Interviewer: The target is a phosphoribosyltransferase domain-containing protein from Halomonadaceae.

Target sequence: MQGKGGRWFAWLDRALVRTMPGYCSFCLAGAGDRPWCEKCLAGLPWHVSGCPVCSEPRPASVPSHMVCGHCLKRRPNFDQSWVPFLYEDEIAQLIQRFKFHADRRAGQILLQLMVHAFEMHNGPGEVQAIVTADLHSKRARERGFDQTRWLGQQLARTLDIPLHRAFRRRQTPTQRGLSRSARQRNVRHVYHVTSSLPARVWLLDDVMTTGATLDALSRACREQGAEHVVAGAIARTSAGRVI

Starting minibinder: MTEKDLLILLVRLYKLAMKIKYNGPTPELVERFRRLKEEAERAADEMAREVGETEFVRNARDAIREIDEMLR

Structure prediction before any mutation:
């Protein structure tokens, strides 16, 4: 069910399509068939340098193969991660619009950006299934819409691979405000997967903060047959900090 | 005043409201929002004088109000 606040978004989107076909969603200049122009696409907060395991952001001068201190000390249950954006600027706004305001156009733009990034960089590599966590935020439950599941469904269709769901065993404490190690301890047994999984899976979340949620999900996937697990999200933050 | 002109103002107002809401207000951002909101309101009023209180004008006014309410 769409809330009343969503009606003006839908009207605005329809009006823009009718009046300004082919506009860039970021600068409002001409863009052709895509929701962005090349200049704005290039200017997005692309995640170009991070830990190969957890995508923790770092300076571009750090060699690409170097694993961060946290992953060296305690290796997560996922083998690598693929996160195309930093949680900043235009990407943060799109996620906020999609997640908190039922802005379906923001969701479509994010999907197209993920597909574009996948094509540019071969995404998470060869994967045989996508796995998403079932309704995991209070706001998603209140709205009756799970943004991560919707995105996973669309990506699964595009890649022609199955989508599997992980289910929560217990309601977890809020992850905001917890240290990295406290989040990992608190969530390690939260999820279970009821179906057998193929060997190579891609886990999908909207934003990766510490990786604790994806780590717990990875553990559940390995229990059901996954051998190579790629942790994925639209965007990565710096560990434990909110600006 | 065209529909395109008013739509551009609405998009700019929405983006600025989102910046304030999720990145935090500053006196500069709040003042920019106030000015842009007034500009959008004047544009809707001008359009209403030219073509009447059409469904487009009413929806634009609703959008301005809803965007402003996001910050409360």
């Amino acid at each position: 069910m769409q809330g009343k606040g969503g009606r003006w978004f839908a009207w605005l989107d329809r009006a823009l399509v009718r009046t300004m076909p082919g506009y860039c969603s970021f600068c409002l200049a001409g863009a052709g068939d895509r929701p962005w122009c090349e200049k704005c696409l290039a200017g997005l907060p692309w995640h170009v340098s991070g830990c190969p395991v957890c995508s923790e952001p770092r300076p571009a001068s750090v060699p690409s193969h170097m694993v961060c201190g946290h992953c060296l000390k305690r290796r997560p249950n996922f083998d690598q991660s693929w996160v195309p954006f930093l949680y900043e600027d235009e990407i943060a706004q799109l996620i906020q619009r999609f997640k908190f305001h039922a802005d379906r156009r923001a969701g479509q733009i994010l999907l197209q950006l993920m597909v574009h990034a996948f094509e540019m960089h071969n995404g998470p590599g060869e994967v045989q299934a996508i796995v998403t966590a079932d309704l995991h935020s209070k706001r998603a439950r209140e709205r009756g819409f799970d943004q991560t599941r919707w995105l996973g469904q669309q990506l699964a269709r595009t890649l022609d691979i199955p989508l599997h769901r992980a289910f929560r065993r217990r309601q977890t404490p809020t992850q905001r405000g917890l240290s990295r190690s406290a989040r990992q301890r608190n969530v390690r047994h939260v999820y279970h997967v009821t179906s057998s999984l193929p060997a190579r899976v891609w886990l999908l979340d909207d934003v990766m903060t510490t990786g604790a949620t994806l780590d717990a999900l990875s553990r559940a996937c390995r229990e059901q047959g996954a051998e190579h697990v790629v942790a994925g999200a639209i965007a990565r933050t710096s560990a434990g900090r909110v600006i | 005043m065209t529909e395109k002109d008013l739509l551009i103002l609405l998009v700019r107002l929405y983006k600025l409201a989102m910046k304030i809401k999720y990145n935090g207000p500053t006196p500069e951002l709040v003042e920019r929002f106030r000015r842009l909101k007034e500009e959008a309101e004047r544009a809707a009023d001008e359009m209403a004088r030219e073509v009447g209180e059409t469904e487009f004008v009413r929806n634009a006014r609703d959008a301005i109000r809803e965007i402003d309410e996001m910050l409360r």

Designer: All structures and binding effects here are computed predictions, not laboratory measurements.

Interviewer: Do Y14H, K15N and M18K together make a better or a worse binder?

Designer: A far worse one, by prediction. In the starting design, our reference, Y14 hydrogen-bonds to target R97 and D103, K15 to the target's backbone at S25 and F26, and M18 rests against target Q96, R97 and H101. The mutant has no reliable pose, and the blame can't be divided among the substitutions.

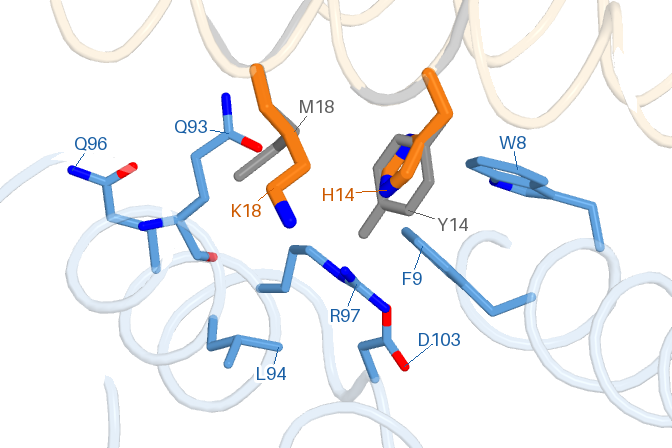
Y14H and M18K overlaid on the reference pose near target Q96, R97 and D103, with old side chains gray, new ones orange and target residues blue. Only one of the repeated predictions is pictured each time, with dashes for its possible hydrogen bonds; a bond that most other predictions lack is treated as absent in the text.

Interviewer: Does I8L enhance binding?

Designer: No, it sharply reduces predicted binding. On the binder's first helix, isoleucine touches target M20 and L28, whereas leucine keeps only M20. Hydrogen bonds to target Q93 and D103 also disappear, so the branching may matter for seating the helix.

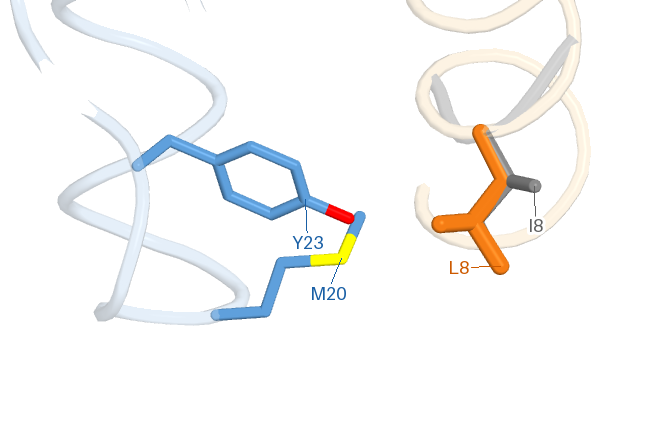
I8L near target M20 and Y23, with the old binder overlaid on the new pose.

Interviewer: Is binding lower or higher after A63E?

Designer: Lower, in the model. This third-helix alanine touches target W8, while glutamate meets target F9, W11 and L12. Putting a charge among those hydrophobic side chains probably costs more than the contact repays.

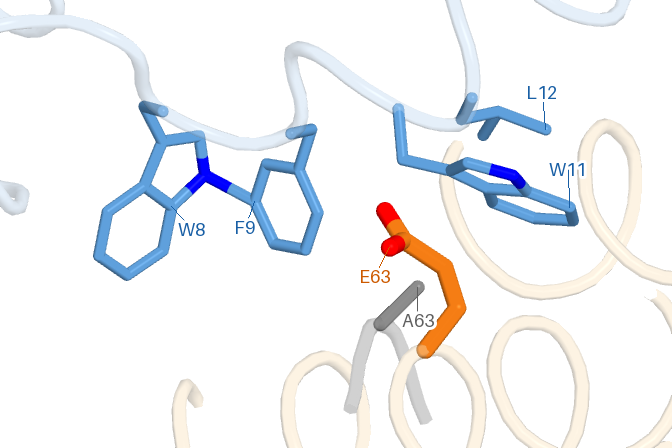
A63E beside target W8, F9, W11 and L12.

Interviewer: Any benefit from K21F, N59L and E66V?

Designer: None, they're a predicted liability. Positions 59 and 66 still touch target W11 and W8, respectively, but phenylalanine loses the lysine's contact with target H101. That may contribute, though it isn't isolated.

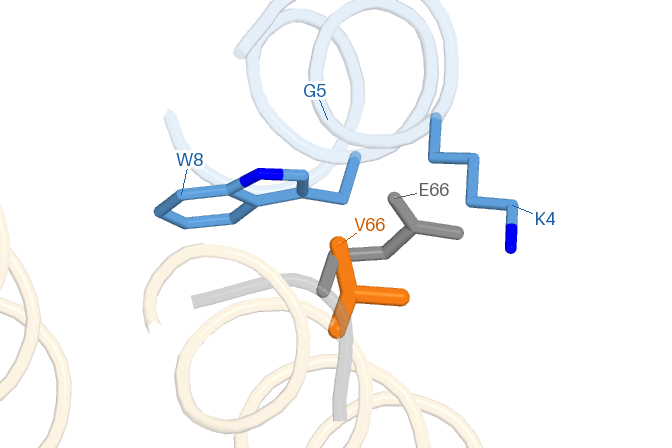
E66V beside target K4, G5 and W8.

Interviewer: Do I8S, Y14L and M18R improve or worsen binding?

Designer: They're predicted to worsen it greatly, leaving no dependable pose. Serine removes hydrophobic bulk beside target M20 and L28, leucine replaces a ring lying against target W8 and F9, and arginine brings positive charge near target R97. Any of these could matter.

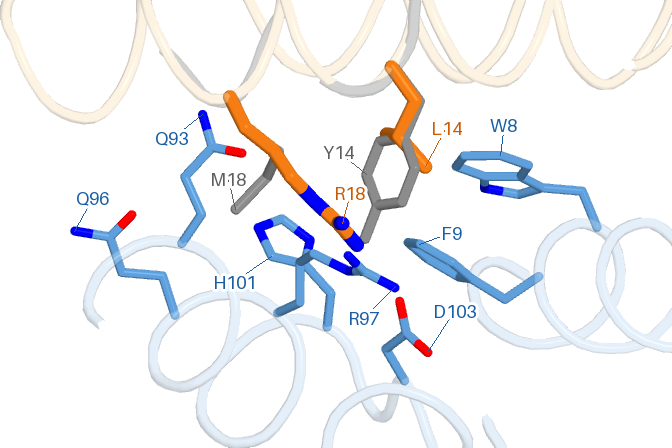
Y14L and M18R overlaid on the reference pose near target W8, F9, R97 and H101.

Interviewer: How would you sort Y14H alone: stronger, weaker or no change?

Designer: Essentially no predicted change, so the reference stays. Histidine keeps the packing against target W8, F9 and R97 without tyrosine's hydrogen bonds, suggesting those are dispensable. Y14H alone therefore doesn't explain the first mutant.

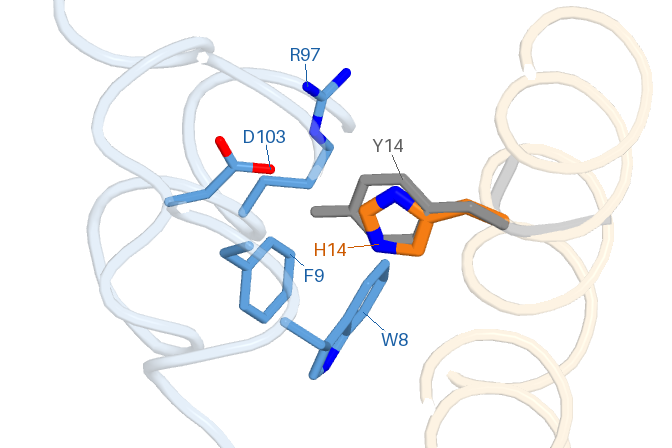
Y14H among target W8, F9, R97 and D103.

Interviewer: Does L10S make the binder better or worse?

Designer: Much worse, as modelled. Leucine lies against target W11 and L12, and the mutant can't be placed with confidence. A small polar serine presumably leaves that hydrophobic patch uncovered.

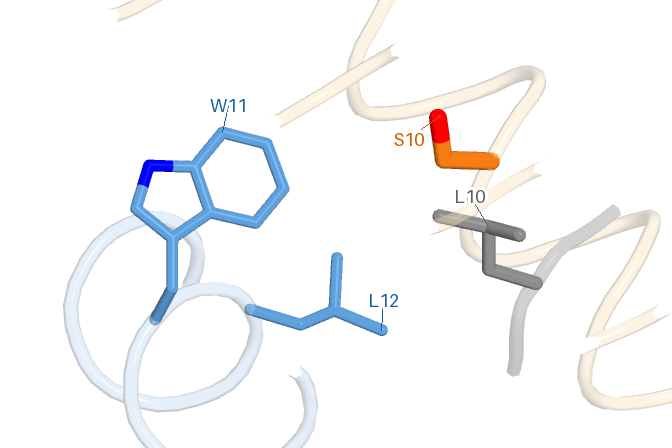
L10S beside target W11 and L12.

Interviewer: Does combining V11L, K15S and A63V enhance binding?

Designer: No, computed binding falls steeply. L11 keeps target L16 and L28 and adds Y23, while V63 keeps target W8 and adds W11. Serine, however, loses the lysine's hydrogen bonds to the target backbone and only grazes Q93. Binder Y22 also leaves target F100. The added packing apparently doesn't compensate, though no single culprit emerges.

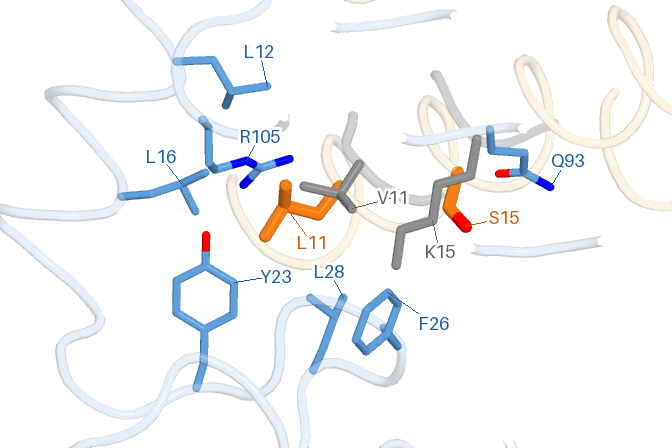
V11L and K15S near target L16, Y23, F26, L28 and Q93.

Interviewer: Is binding lower or higher with K4M?

Designer: Far lower, by prediction, with no trustworthy pose. The binder's lysine packs against target M20, which methionine could plausibly do too, so the contacts don't explain this.

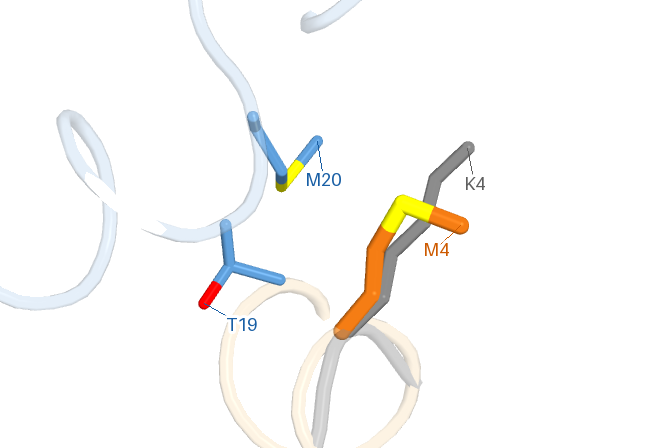
K4M overlaid on the reference pose near target T19 and M20.

Interviewer: Any gain from L7M, K21M and E66R?

Designer: None, a large loss is expected. In the reference, L7 nestles against target A15, L16 and T19, K21 touches target H101, and E66 touches target W8. Without a credible mutant pose, I can't say which change matters.

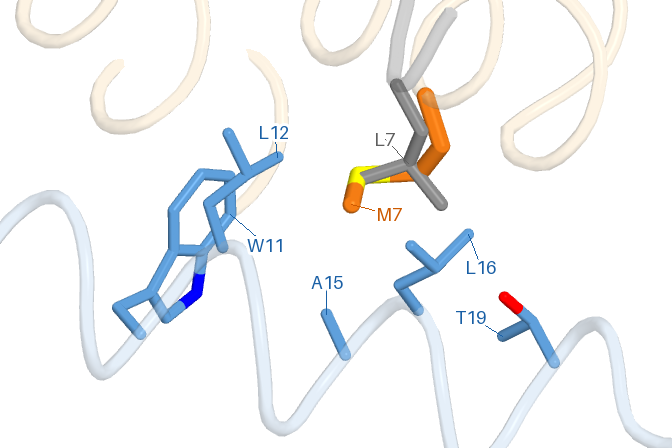
L7M near target A15, L16 and T19.

Interviewer: Do E3S, V11I and Y22F improve or worsen binding?

Designer: They worsen it, in the model. Serine gives up a salt bridge to target R18, while isoleucine keeps valine's partners. Phenylalanine retains target Q96 but loses F100 and H101, including the hydrogen bond to H101. Either polar loss could contribute.

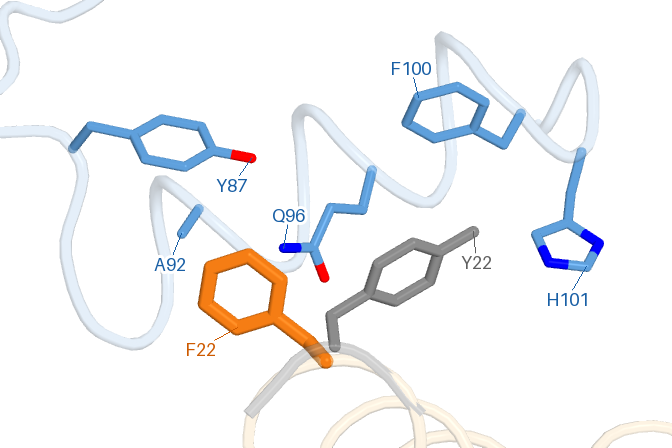
Y22F near target Q96, F100 and H101.

Interviewer: Where does A63L belong: stronger, weaker or no change?

Designer: Stronger, by prediction, and it becomes the reference. Alanine reaches only target W8, whereas leucine spans W8, F9, W11 and L12, although binder Y14 and I67 lose touch with W8. Glutamate reaches much the same patch and fares worse, so the patch seems to reward length that is hydrophobic.

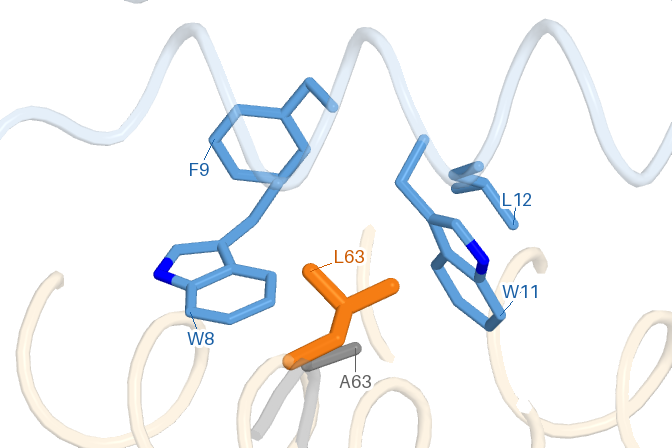
A63L beside target W8, F9, W11 and L12.

Interviewer: On top of A63L, do Y22Q, A60M and D62V give a better or a worse binder?

Designer: A far worse one is predicted, with no convincing pose. Glutamine removes the ring beside target F100 and H101, methionine adds bulk where alanine just brushes target W11, and valine replaces an aspartate touching target W8. Their effects can't be separated.

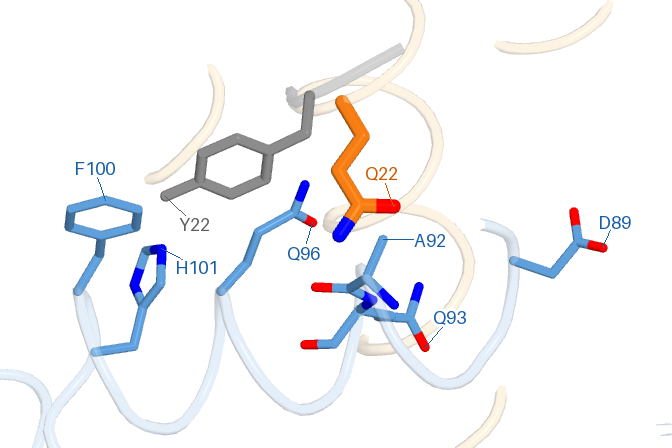
Y22Q overlaid on the reference pose near target Q96, F100 and H101.

Interviewer: Do Y14R, N59Q and E69K enhance binding?

Designer: Yes, they enhance predicted binding, and all three join A63L in the reference. Where tyrosine hydrogen-bonds to target R97 and D103, arginine forms salt bridges with target D13 and D103 and lies against F9 and L12. Q59 keeps target W11 but loses W8, and position 69 makes no lasting contact either way.

The salt bridges are a plausible source of the gain, though Y14R isn't tried alone. It comes despite arginine sitting near positively charged target R97, binder K15 losing its hydrogen bonds to target S25 and F26, and binder K21 leaving target H101.

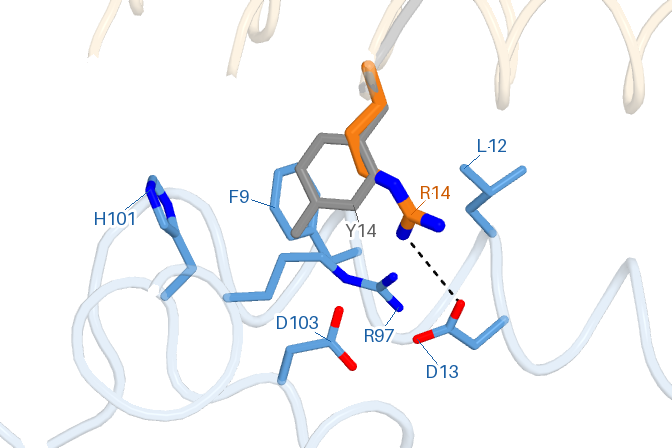
Y14R among target F9, L12, D13, R97 and D103.

Interviewer: Is binding lower or higher after A40T?

Designer: Much lower, as computed. Neither residue at this second-helix position steadily touches the target, yet the pose shifts. Threonine's branching may disturb the helix or its packing, but direct contacts offer no explanation.

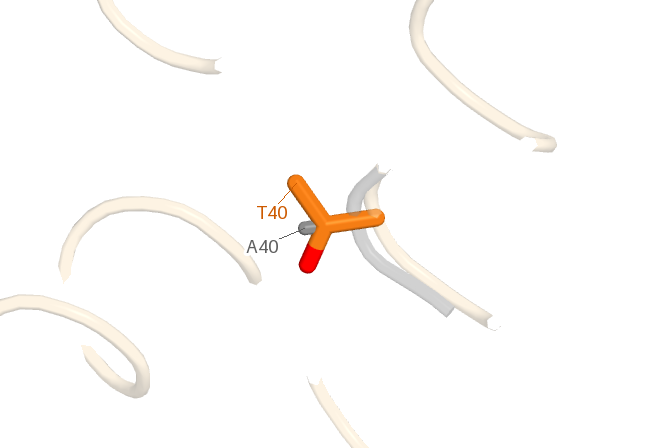
A40T with the old binder overlaid on the new pose and no target residue close enough to draw.

Interviewer: Any benefit from K4R, N23Q and E50Q?

Designer: No real benefit or harm is predicted, so they aren't kept. Arginine meets target M20 as lysine does, and binder positions 23 and 50 have no stable target contact before or after. Set beside K4M, this hints that positive charge suits position 4.

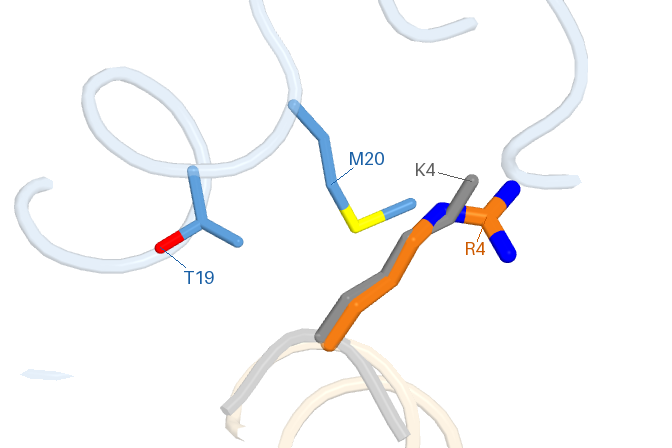
K4R beside target T19 and M20.

Interviewer: Which design is best overall?

Designer: The one carrying Y14R, N59Q, A63L and E69K. It is predicted to bind far better than the start, with a confidently modelled interface.

Its sequence: MTEKDLLILLVRLRKLAMKIKYNGPTPELVERFRRLKEEAERAADEMAREVGETEFVRQARDLIREIDKMLR

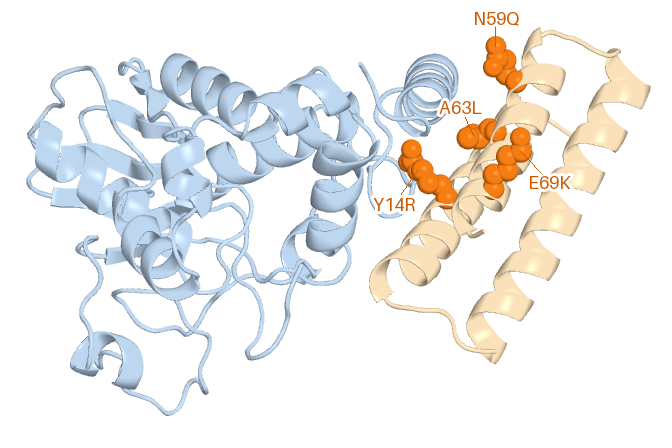
The whole final complex, with the target pale blue, the binder pale orange and side chains that differ from the start as orange spheres.

Interviewer: What does this target want from a binder?

Designer: The predictions favor a hydrophobic first-helix face, with L7, I8, L10 and V11 covering target W11, L12, L16, M20 and L28, and lysine or arginine at position 4. Further along, they favor M18 and Y22 against the target surface around Q96 and H101. Position 14 accepts tyrosine or histidine, while the best design has an arginine pairing with target D13 and D103. On the third helix, leucine at 63 suits the patch around target W8 and W11, flanked by binder F56, Q59, D62 and E66.

They disfavor serine at 10, glutamate at 63, methionine at 4, and even mild-looking substitutions such as I8L at the interface or A40T away from it. Mutants replacing K15, M18 or Y22 also fare poorly in the predictions, though always alongside other substitutions.